Nanobody design against a bacterial DUF6129 domain-containing protein

Target sequence: MITTNQVNAIAAEIEALGVDESTISVLRQQYQSIHFTYCMDDDLPNNTPVIEHKDFNLYLVDGREHCLCLTNDYEAATGIVVAEVIAD

Starting nanobody: EVQLQASGGGLVQPGGSLRLSCAASGITVSYAITSWYRQAPGKQREVVATIIGSEPLYYQDSVEGRFTISRDMAKNTVYLQMNSLKPEDTAVYFCNANSFYGPPGRYWGQGTQVTVSS

Modelled complex:
């Protein structure tokens, strides 16, 4: 379970620290119950993020049991994808 | 420690088929977002297909219906089945994995050349 307050706080922190692996490492330490990965938003075109930002999008992932899938259900969510947006 | 081994490229005629393989070690593809990218000479690298867990998330419009991304858990391998190949599919193909678990991170394989020519 991930809350909207957590997602908003995470987004604000990424905005302040920048979109890179060091920021993801900080988030992993701060939110030990949430699994984070980083990718390029180009890896996930045509998917709906829960946070849209100029420099990154956030997506929720349900990774319970033997399943890994994108979700928009905060109660089912166990992980967050931080997807970097690269401007042309 | 983490390695992605991309293979399966080659020279084929238009209309032919190839299957690319991305064998992972050090991470588990079931807990990763895996993409195939390609880069033609003088062009930017572009994403071709993406899979999360066992479910394809994305195909580029130019390959949809011809390419299929899939995985094999027993071999810890992601595949790109390329059918009805066209000269414009000629590129170096790279696999990319974004792992959530042990160790989390973003990893790249070396490229494999695909050439479609008569």
């Amino acid at each position: 379970m991930i809350t909207t307050n957590q997602v908003n706080a995470i987004a604000a922190e990424i905005e302040a620290l920048g979109v890179d692996e060091s920021t993801i490492s900080v988030l992993r330490q701060q939110y030990q119950s949430i699994h984070f990965t980083y990718c390029m938003d180009d890896d996930l075109p045509n998917n709906t993020p829960v946070i849209e930002h100029k420099d990154f999008n956030l997506y929720l992932v349900d990774g319970r049991e033997h399943c890994l899938c994108l979700t928009n259900d905060y109660e089912a969510a166990t992980g967050i994808v931080v997807a970097e947006v690269i401007a042309d | 420690e983490v390695q992605l081994q991309a293979s399966g490229g080659g020279l084929v005629q238009p209309g032919g088929s190839l299957r690319l393989s991305c064998a992972a070690s050090g991470i588990t593809v079931s807990y990763a977002i895996t993409s195939w990218y390609r880069q033609a000479p003088g062009k930017q690298r572009e994403v071709v297909a993406t899979i999360i867990g066992s479910e394809p998330l994305y195909y580029q419009d130019s390959v949809e219906g011809r390419f299929t991304i899939s995985r094999d858990m027993a071999k810890n391998t992601v595949y790109l089945q390329m059918n009805s190949l066209k000269p414009e599919d000629t590129a170096v193909y790279f696999c990319n994995a974004n792992s959530f678990y042990g160790p989390p991170g973003r990893y790249w394989g070396q490229g494999t050349q695909v050439t479609v020519s008569s």

The site spans target helices (including Glu21, Arg28, Asp42 and Asp43), strands (His35 to Met40, Val61, Val81) and loops (Leu44, Pro45, Cys67 to Leu70). Initially, the nanobody's framework meets Asp42 and Asp43, its CDR2 loop covers Leu68 to Leu70, and CDR3 runs along the His35 strand. Numbering is sequential along each chain, not by an antibody scheme. All structures and binding outcomes here are computed, not measured. Each round alters the baseline, the best nanobody so far.

Round 1. Asn98Ser + Pro104Lys is predicted to bind worse than the start. In CDR3, Asn98 lies against target Tyr38 and Cys39, and Pro104 against target Arg28. The variant has no reliable pose, so any explanation is tentative: serine may be too short, or lysine may repel the arginine.

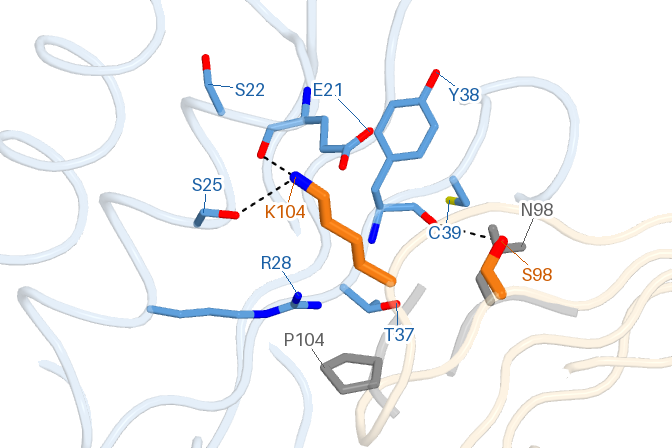
Asn98Ser + Pro104Lys near target Arg28, Tyr38 and Cys39, with old side chains gray, new ones orange and target residues blue. These views use one predicted model apiece and draw its polar contacts as dashes; the discussion ignores those that don't recur across predictions.

Round 2. Leu57Ser + Ser99Gly + Tyr101Phe is expected to hurt. Gly99 keeps the backbone hydrogen bond to target Thr37, and Phe101 still rests on target His35. The visible loss is in CDR2, where Ser57 gives up leucine's hydrophobic contact with target Leu70 and only grazes target Asn47. That may contribute, as may glycine's flexibility.

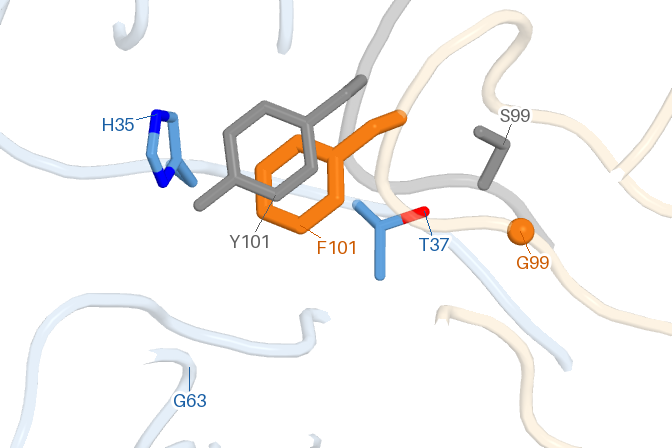
Ser99Gly + Tyr101Phe beside target His35 and Thr37.

Round 3. Tyr58Phe + Pro104Ala leaves predicted affinity about the same. Phe58 covers target Pro45 as tyrosine does, suggesting the hydroxyl adds little. Position 104 shifts from target Arg28 to Ile24, and the binder's Ser99 gains a backbone hydrogen bond to Arg28. The starting design remains the baseline.

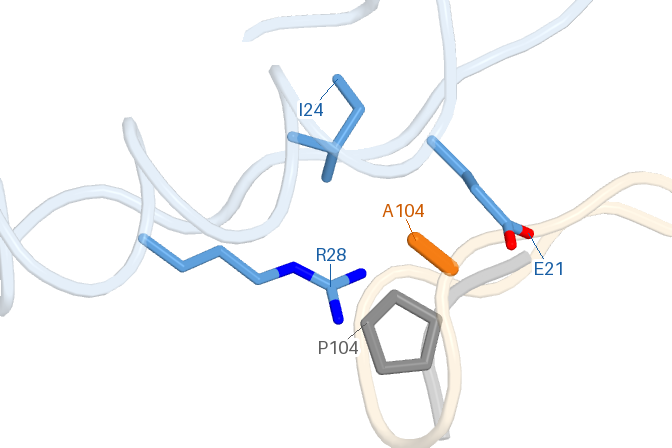
Pro104Ala near target Ile24 and Arg28, with the old binder laid onto the new pose.

Round 4. With Ser30Ala + Ser99Asn + Gly105Ala, predicted affinity is lower. Ser30 in CDR1 and Gly105 in CDR3 hardly reach the target, while Ser99 bonds to target Thr37 through its backbone. No dependable complex emerges. Larger side chains might distort CDR3, but the contacts cannot settle this.

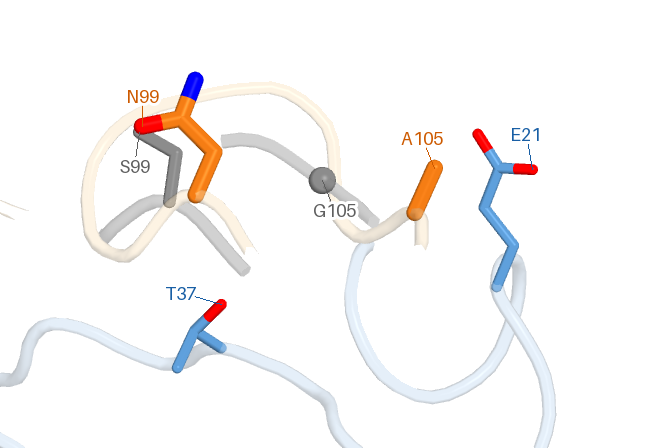
Ser99Asn + Gly105Ala near target Glu21 and Thr37.

Round 5. Ser35Val + Ile52Met + Tyr101Thr is predicted to bind better and becomes the baseline. Val35 sits against target Asp43, which serine only brushes. Met52 keeps target Leu68, Cys69 and Leu70 and adds Val61, plausibly because its long, flexible chain reaches further into this hydrophobic patch. Thr101 has less contact with target His35, but CDR3 gains hydrogen bonds: Asn98 to the target's Tyr38 backbone, and the Ser99 and Gly102 backbones to target Arg28. No single replacement can take the credit.

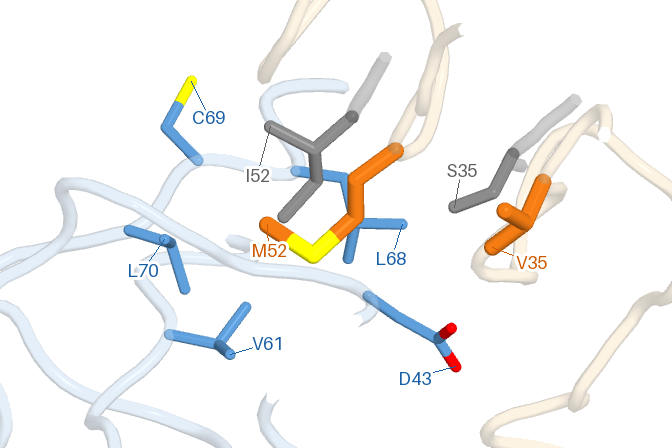
Ile52Met + Ser35Val with target Asp43, Val61 and Leu68 to Leu70.

Round 6. Gly53Pro + Tyr58Ile is expected to hurt badly. Locally, CDR2 looks intact: Pro53 presses on target Leu68, and Ile58 still meets target Pro45. Further away, Asn98 loses its hold on target Tyr38 and Ser99 its bond to target Arg28, although Arg106 forms a salt bridge with target Asp43. Proline may constrain CDR2 enough to shift the whole binder.

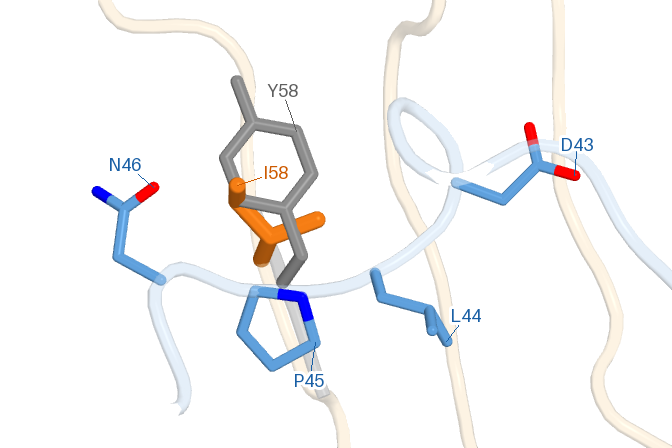
Tyr58Ile beside target Asp43 to Asn46.

Round 7. Predicted affinity is higher with Glu55Arg + Tyr58Lys, and both are carried forward. Glu55 has no stable target contact, whereas Arg55 lies against target Cys69. Lys58 trades ring packing on target Pro45 for hydrogen bonds to the backbone of target Asp42 and Leu44, while the binder's Leu57 takes over Pro45. Lysine's amine suits backbone carbonyls, and added positive charge probably suits this acidic target.

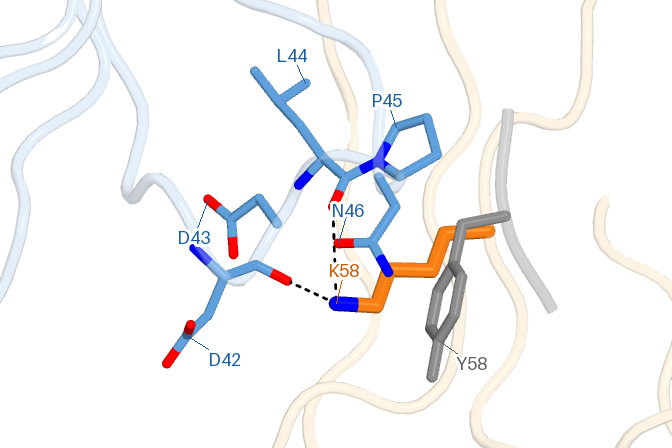
Tyr58Lys beside target Asp42, Leu44 and Pro45.

Round 8. Tyr31Leu + Arg55Gly + Gly105Asn + Arg106Ile is predicted to bind far worse. Leu31 loses tyrosine's hydrogen bond to target His35, Gly55 leaves target Cys69, and Ile106 gives up arginine's bonding and packing with target Tyr38. Asn105 offers no steady contact in return. Several parts of the interface thin out together, so the blame cannot be divided.

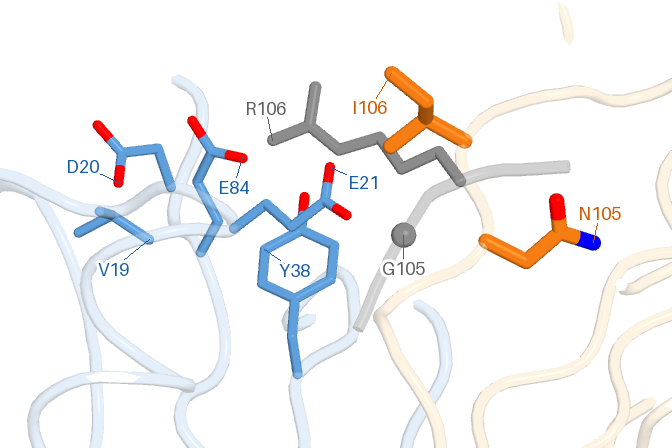
Arg106Ile + Gly105Asn near target Glu21 and Tyr38.

Round 9. Ser30Gly + Val35Glu + Asn98Arg gives much lower predicted affinity. Position 30 stays marginal, but Glu35 puts a negative charge close to target Asp43, a likely penalty. Arg98 forms a salt bridge with that aspartate and keeps the bond to the target's Tyr38 backbone, yet loses Asn98's backbone bond to target Thr37. The new salt bridge does not rescue the combination.

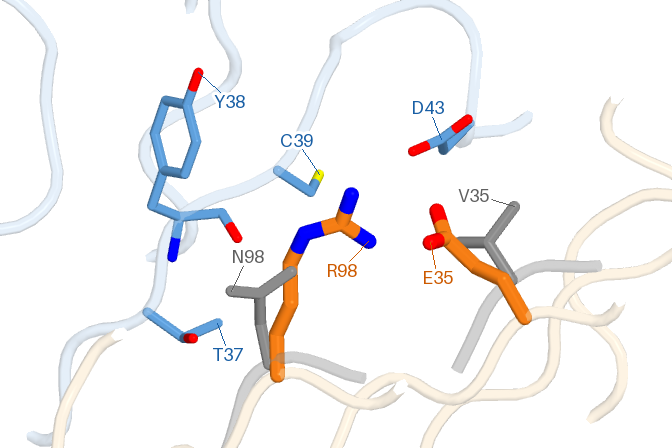
Asn98Arg + Val35Glu with target Thr37, Tyr38, Cys39 and Asp43.

Round 10. Ser30Asp + Tyr31Asp + Ala32Ser + Arg106Asn is expected to help, and this variant is the new baseline. The three new CDR1 residues only skim target Leu68, and Tyr31's bond to target His35 is gone. Asn106 loses arginine's hydrogen bond to target Tyr38 but lies against both Tyr38 and Glu21, while the binder's Ile33 gains target Cys39. A closer fit is possible, though these contacts do not clearly explain the gain.

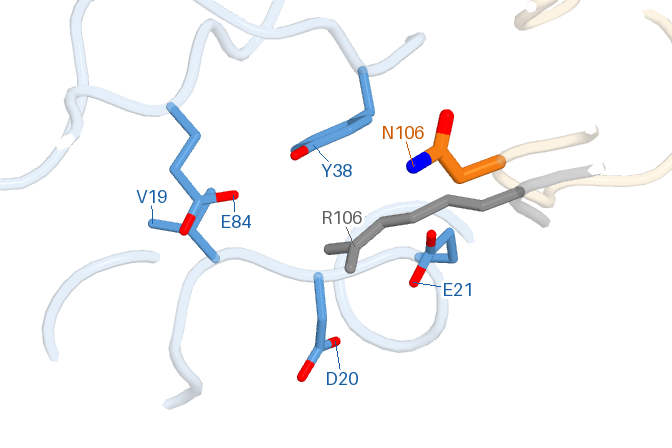
Arg106Asn near target Glu21 and Tyr38.

Round 11. Gly53Arg + Arg55Val + Gly105Glu is predicted to bind much worse, and its placement is uncertain. Valine replaces the long side chain that rests on target Cys69. The two glycines sit near target Leu68 and Glu21, respectively, so arginine may crowd the first and glutamate repel the second.

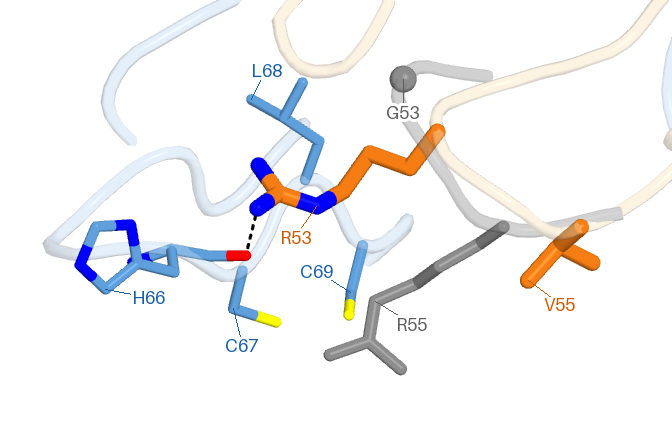
Gly53Arg + Arg55Val near target His66 to Cys69.

Round 12. Predicted affinity is far lower for Asp31Ile + Met52Phe + Leu57Tyr + Ser99Tyr. Asp31 is peripheral, but aromatic rings replace three interface residues: Met52 on the target's Val61 patch, Leu57 on target Pro45, and Ser99 beside target Arg28 and Thr37. Overcrowding is plausible, although there is no trustworthy pose to show it.

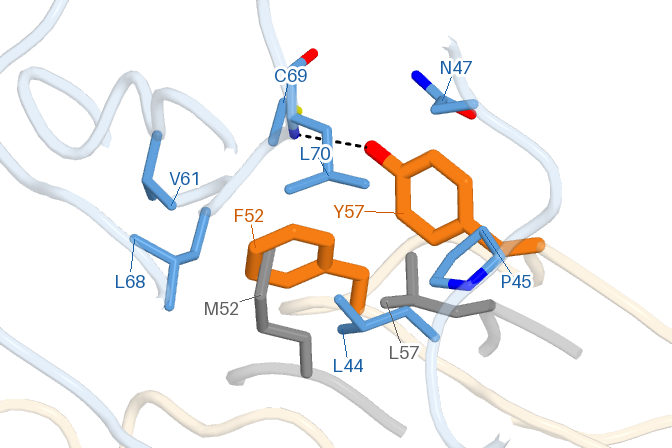
Met52Phe + Leu57Tyr near target Pro45, Val61 and Leu68 to Leu70.

Round 13. Gly53Asn + Asn96Asp + Gly105Tyr is expected to hurt greatly. Asn53 settles on target Leu68, and Tyr105 meets target Asp20, Glu21 and Tyr38, hydrogen bonding to the Asp20 backbone. However, the binder's Asn106 loses Tyr38 and its Ile33 loses target Thr37. Asp96 loses asparagine's faint contact with target Asp43, perhaps through repulsion. New contacts at the edge may be displacing more useful ones.

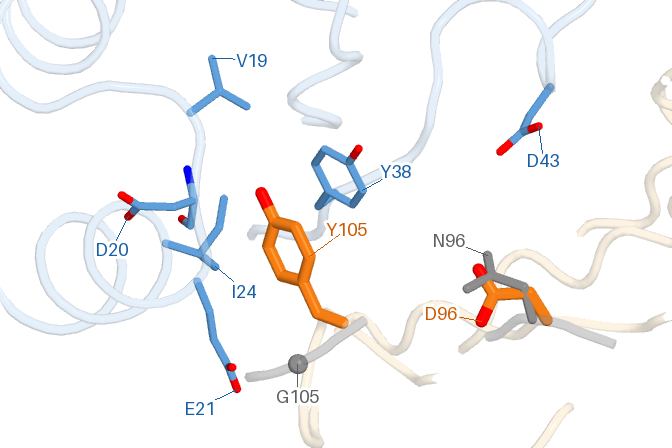
Gly105Tyr + Asn96Asp with target Asp20, Glu21, Tyr38 and Asp43.

Round 14. Val35Ser + Met52Leu + Lys58Asn + Asn106Arg is predicted to bind worse. Ser35 hydrogen bonds to target Asp43, and Arg106 adds a salt bridge there while lying along target Tyr38 to Met40. But Leu52 falls short of target Val61, and Asn58 rests on target Pro45 without lysine's bonds to the target backbone. Those losses of reach may outweigh the polar gains.

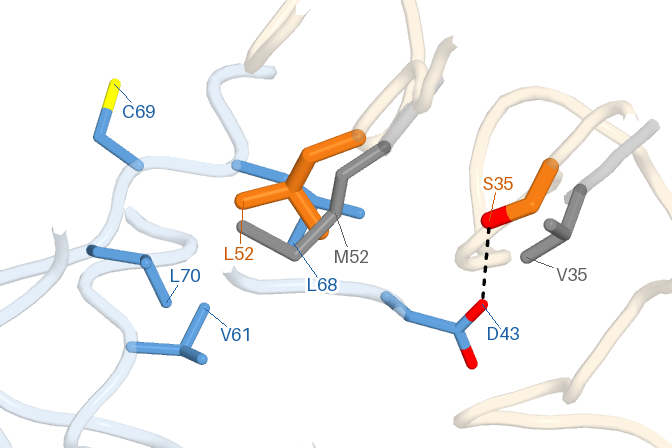
Met52Leu + Val35Ser with target Asp43, Val61 and Leu68 to Leu70.

Round 15. Asp31Asn + Met52Leu + Arg55Glu also has lower predicted affinity. Position 31 remains peripheral, Leu52 again misses target Val61, and Glu55 drops away from target Cys69. The backbones of binder residues 99, 100 and 102 all lose their hydrogen bonds to target Arg28, suggesting that CDR2's fit influences how CDR3 sits.

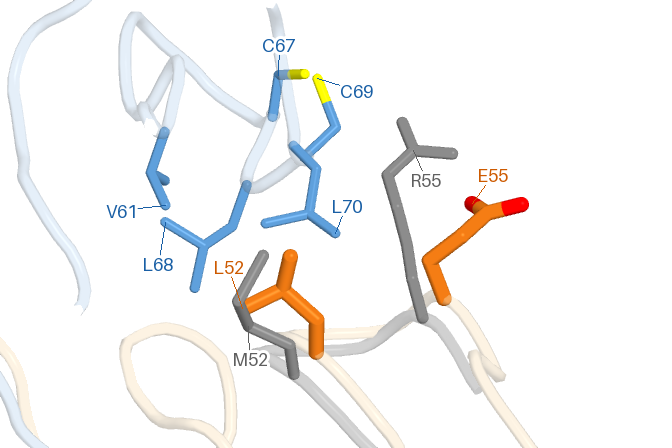
Met52Leu + Arg55Glu near target Val61 and Cys67 to Leu70.

Round 16. Asp30Tyr + Asn98Tyr + Gly102Asp + Gly105His is expected to hurt. Tyr30 only brushes the target, Asp102 keeps the backbone bond to target Arg28, and His105 adds one to target Glu21. Tyr98 covers target Tyr38 and Cys39 but loses asparagine's hydrogen bond, while the binder's Ile33 leaves target Thr37 and Cys39. The ring may be pushing Ile33 aside.

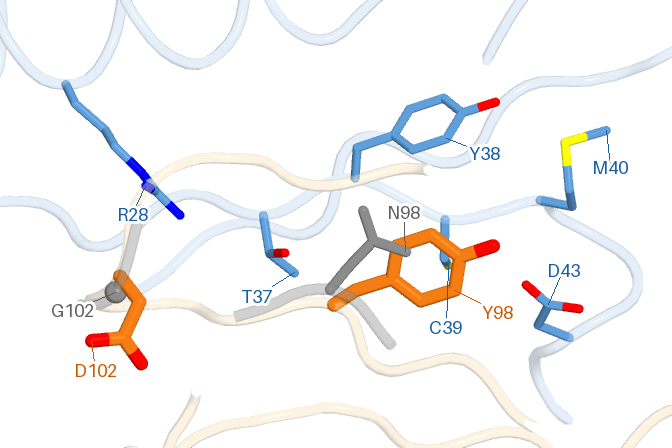
Asn98Tyr + Gly102Asp with target Arg28 and Thr37 to Met40.

Round 17. With Thr50Leu + Leu57Pro, the nanobody is predicted to bind far worse and has no credible pose. Thr50 hydrogen bonds to the backbone of target Asp43, which a leucine side chain cannot do. Proline removes the leucine that covers target Pro45 and may also bend the binder's backbone.

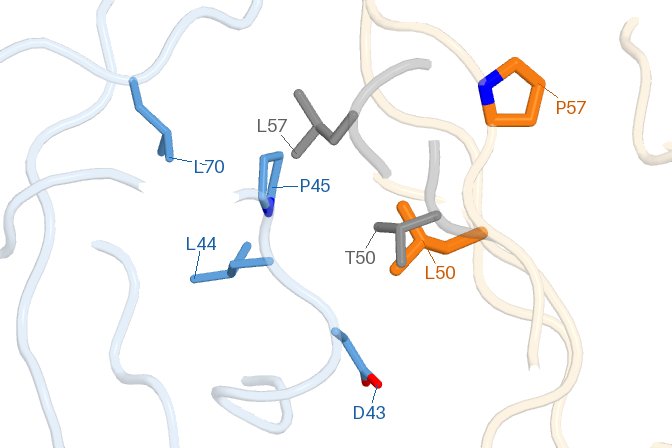
Thr50Leu + Leu57Pro near target Asp43, Leu44, Pro45 and Leu70.

Round 18. Met52Val + Thr101His leaves predicted affinity much lower. The modelled complex is too uncertain to read. Valine is probably too short to span target Val61 and Leu68 to Leu70 as methionine does, and histidine may fit less well than threonine against target His35.

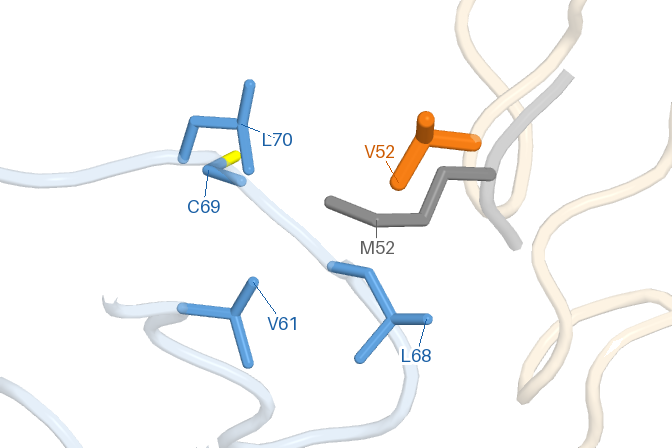
Met52Val near target Val61 and Leu68 to Leu70.

Round 19. Ser32Glu + Met52Asp is expected to hurt severely, again without a reliable pose. Ser32 only grazes target Leu68, whereas Met52 covers the hydrophobic patch around it. Burying a short, charged aspartate there is the likelier problem, though both replacements add negative charge against an acidic target.

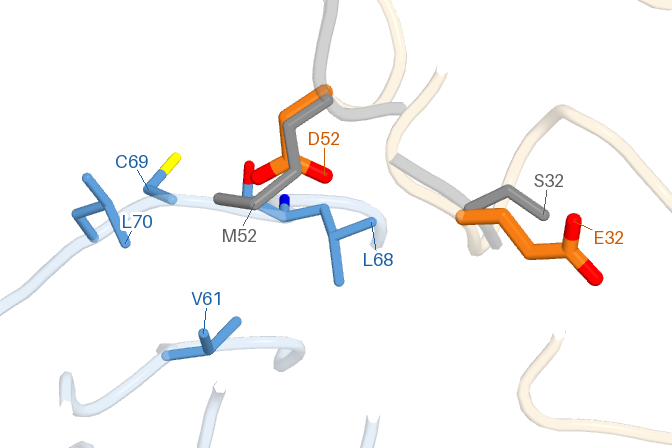
Met52Asp + Ser32Glu near target Val61 and Leu68 to Leu70, with the variant laid onto the earlier design's pose.

The best design is the round 10 baseline, which carries the replacements from rounds 5, 7 and 10. It is predicted to bind far better than the start, with a confidently modelled interface.

Final nanobody: EVQLQASGGGLVQPGGSLRLSCAASGITVDDSITVWYRQAPGKQREVVATIMGSRPLKYQDSVEGRFTISRDMAKNTVYLQMNSLKPEDTAVYFCNANSFTGPPGNYWGQGTQVTVSS

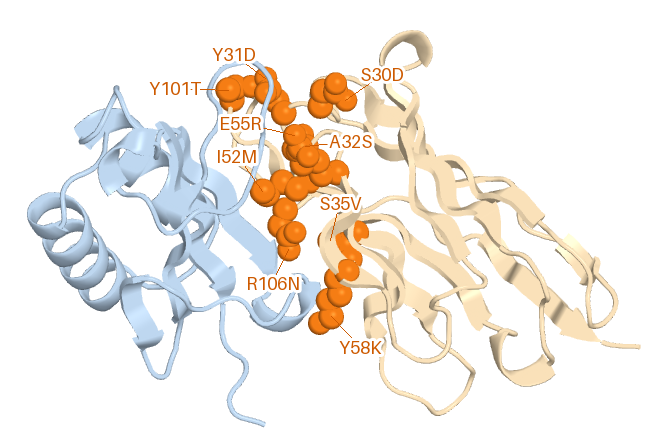
The whole final complex, target pale blue and binder pale orange, with side chains that differ from the start as orange spheres.

Because replacements come in groups, the preferences at single positions are inferences. The predictions favor hydrophobic cover over target Val61, Leu68 to Leu70 and Val81, supplied by a long, flexible Met52 together with Phe100 and Ile33. Around target Asp42 to Pro45, they favor a neutral Val35, hydrogen-bond donors at Tyr37, Thr50 and Lys58, and Leu57 on the proline. Arg55 supplies a long, positive side chain at target Cys69.

In CDR3, they favor compact polar residues: Asn98 and Asn106 at target Tyr38, Ser99 at target Thr37 and Thr101 at target His35, with the loop's backbone bonding to target Arg28.

The predictions argue against shorter, aromatic or charged substitutes for Met52, acids facing target Asp43, and proline at binder positions 53 or 57. Every variant that replaces Gly53 or Gly105 is predicted to bind worse, so both are best kept. Acidic residues are tolerated at peripheral binder positions 30 and 31. An extra salt bridge or edge contact is not expected to pay when it costs the central packing and backbone hydrogen bonds.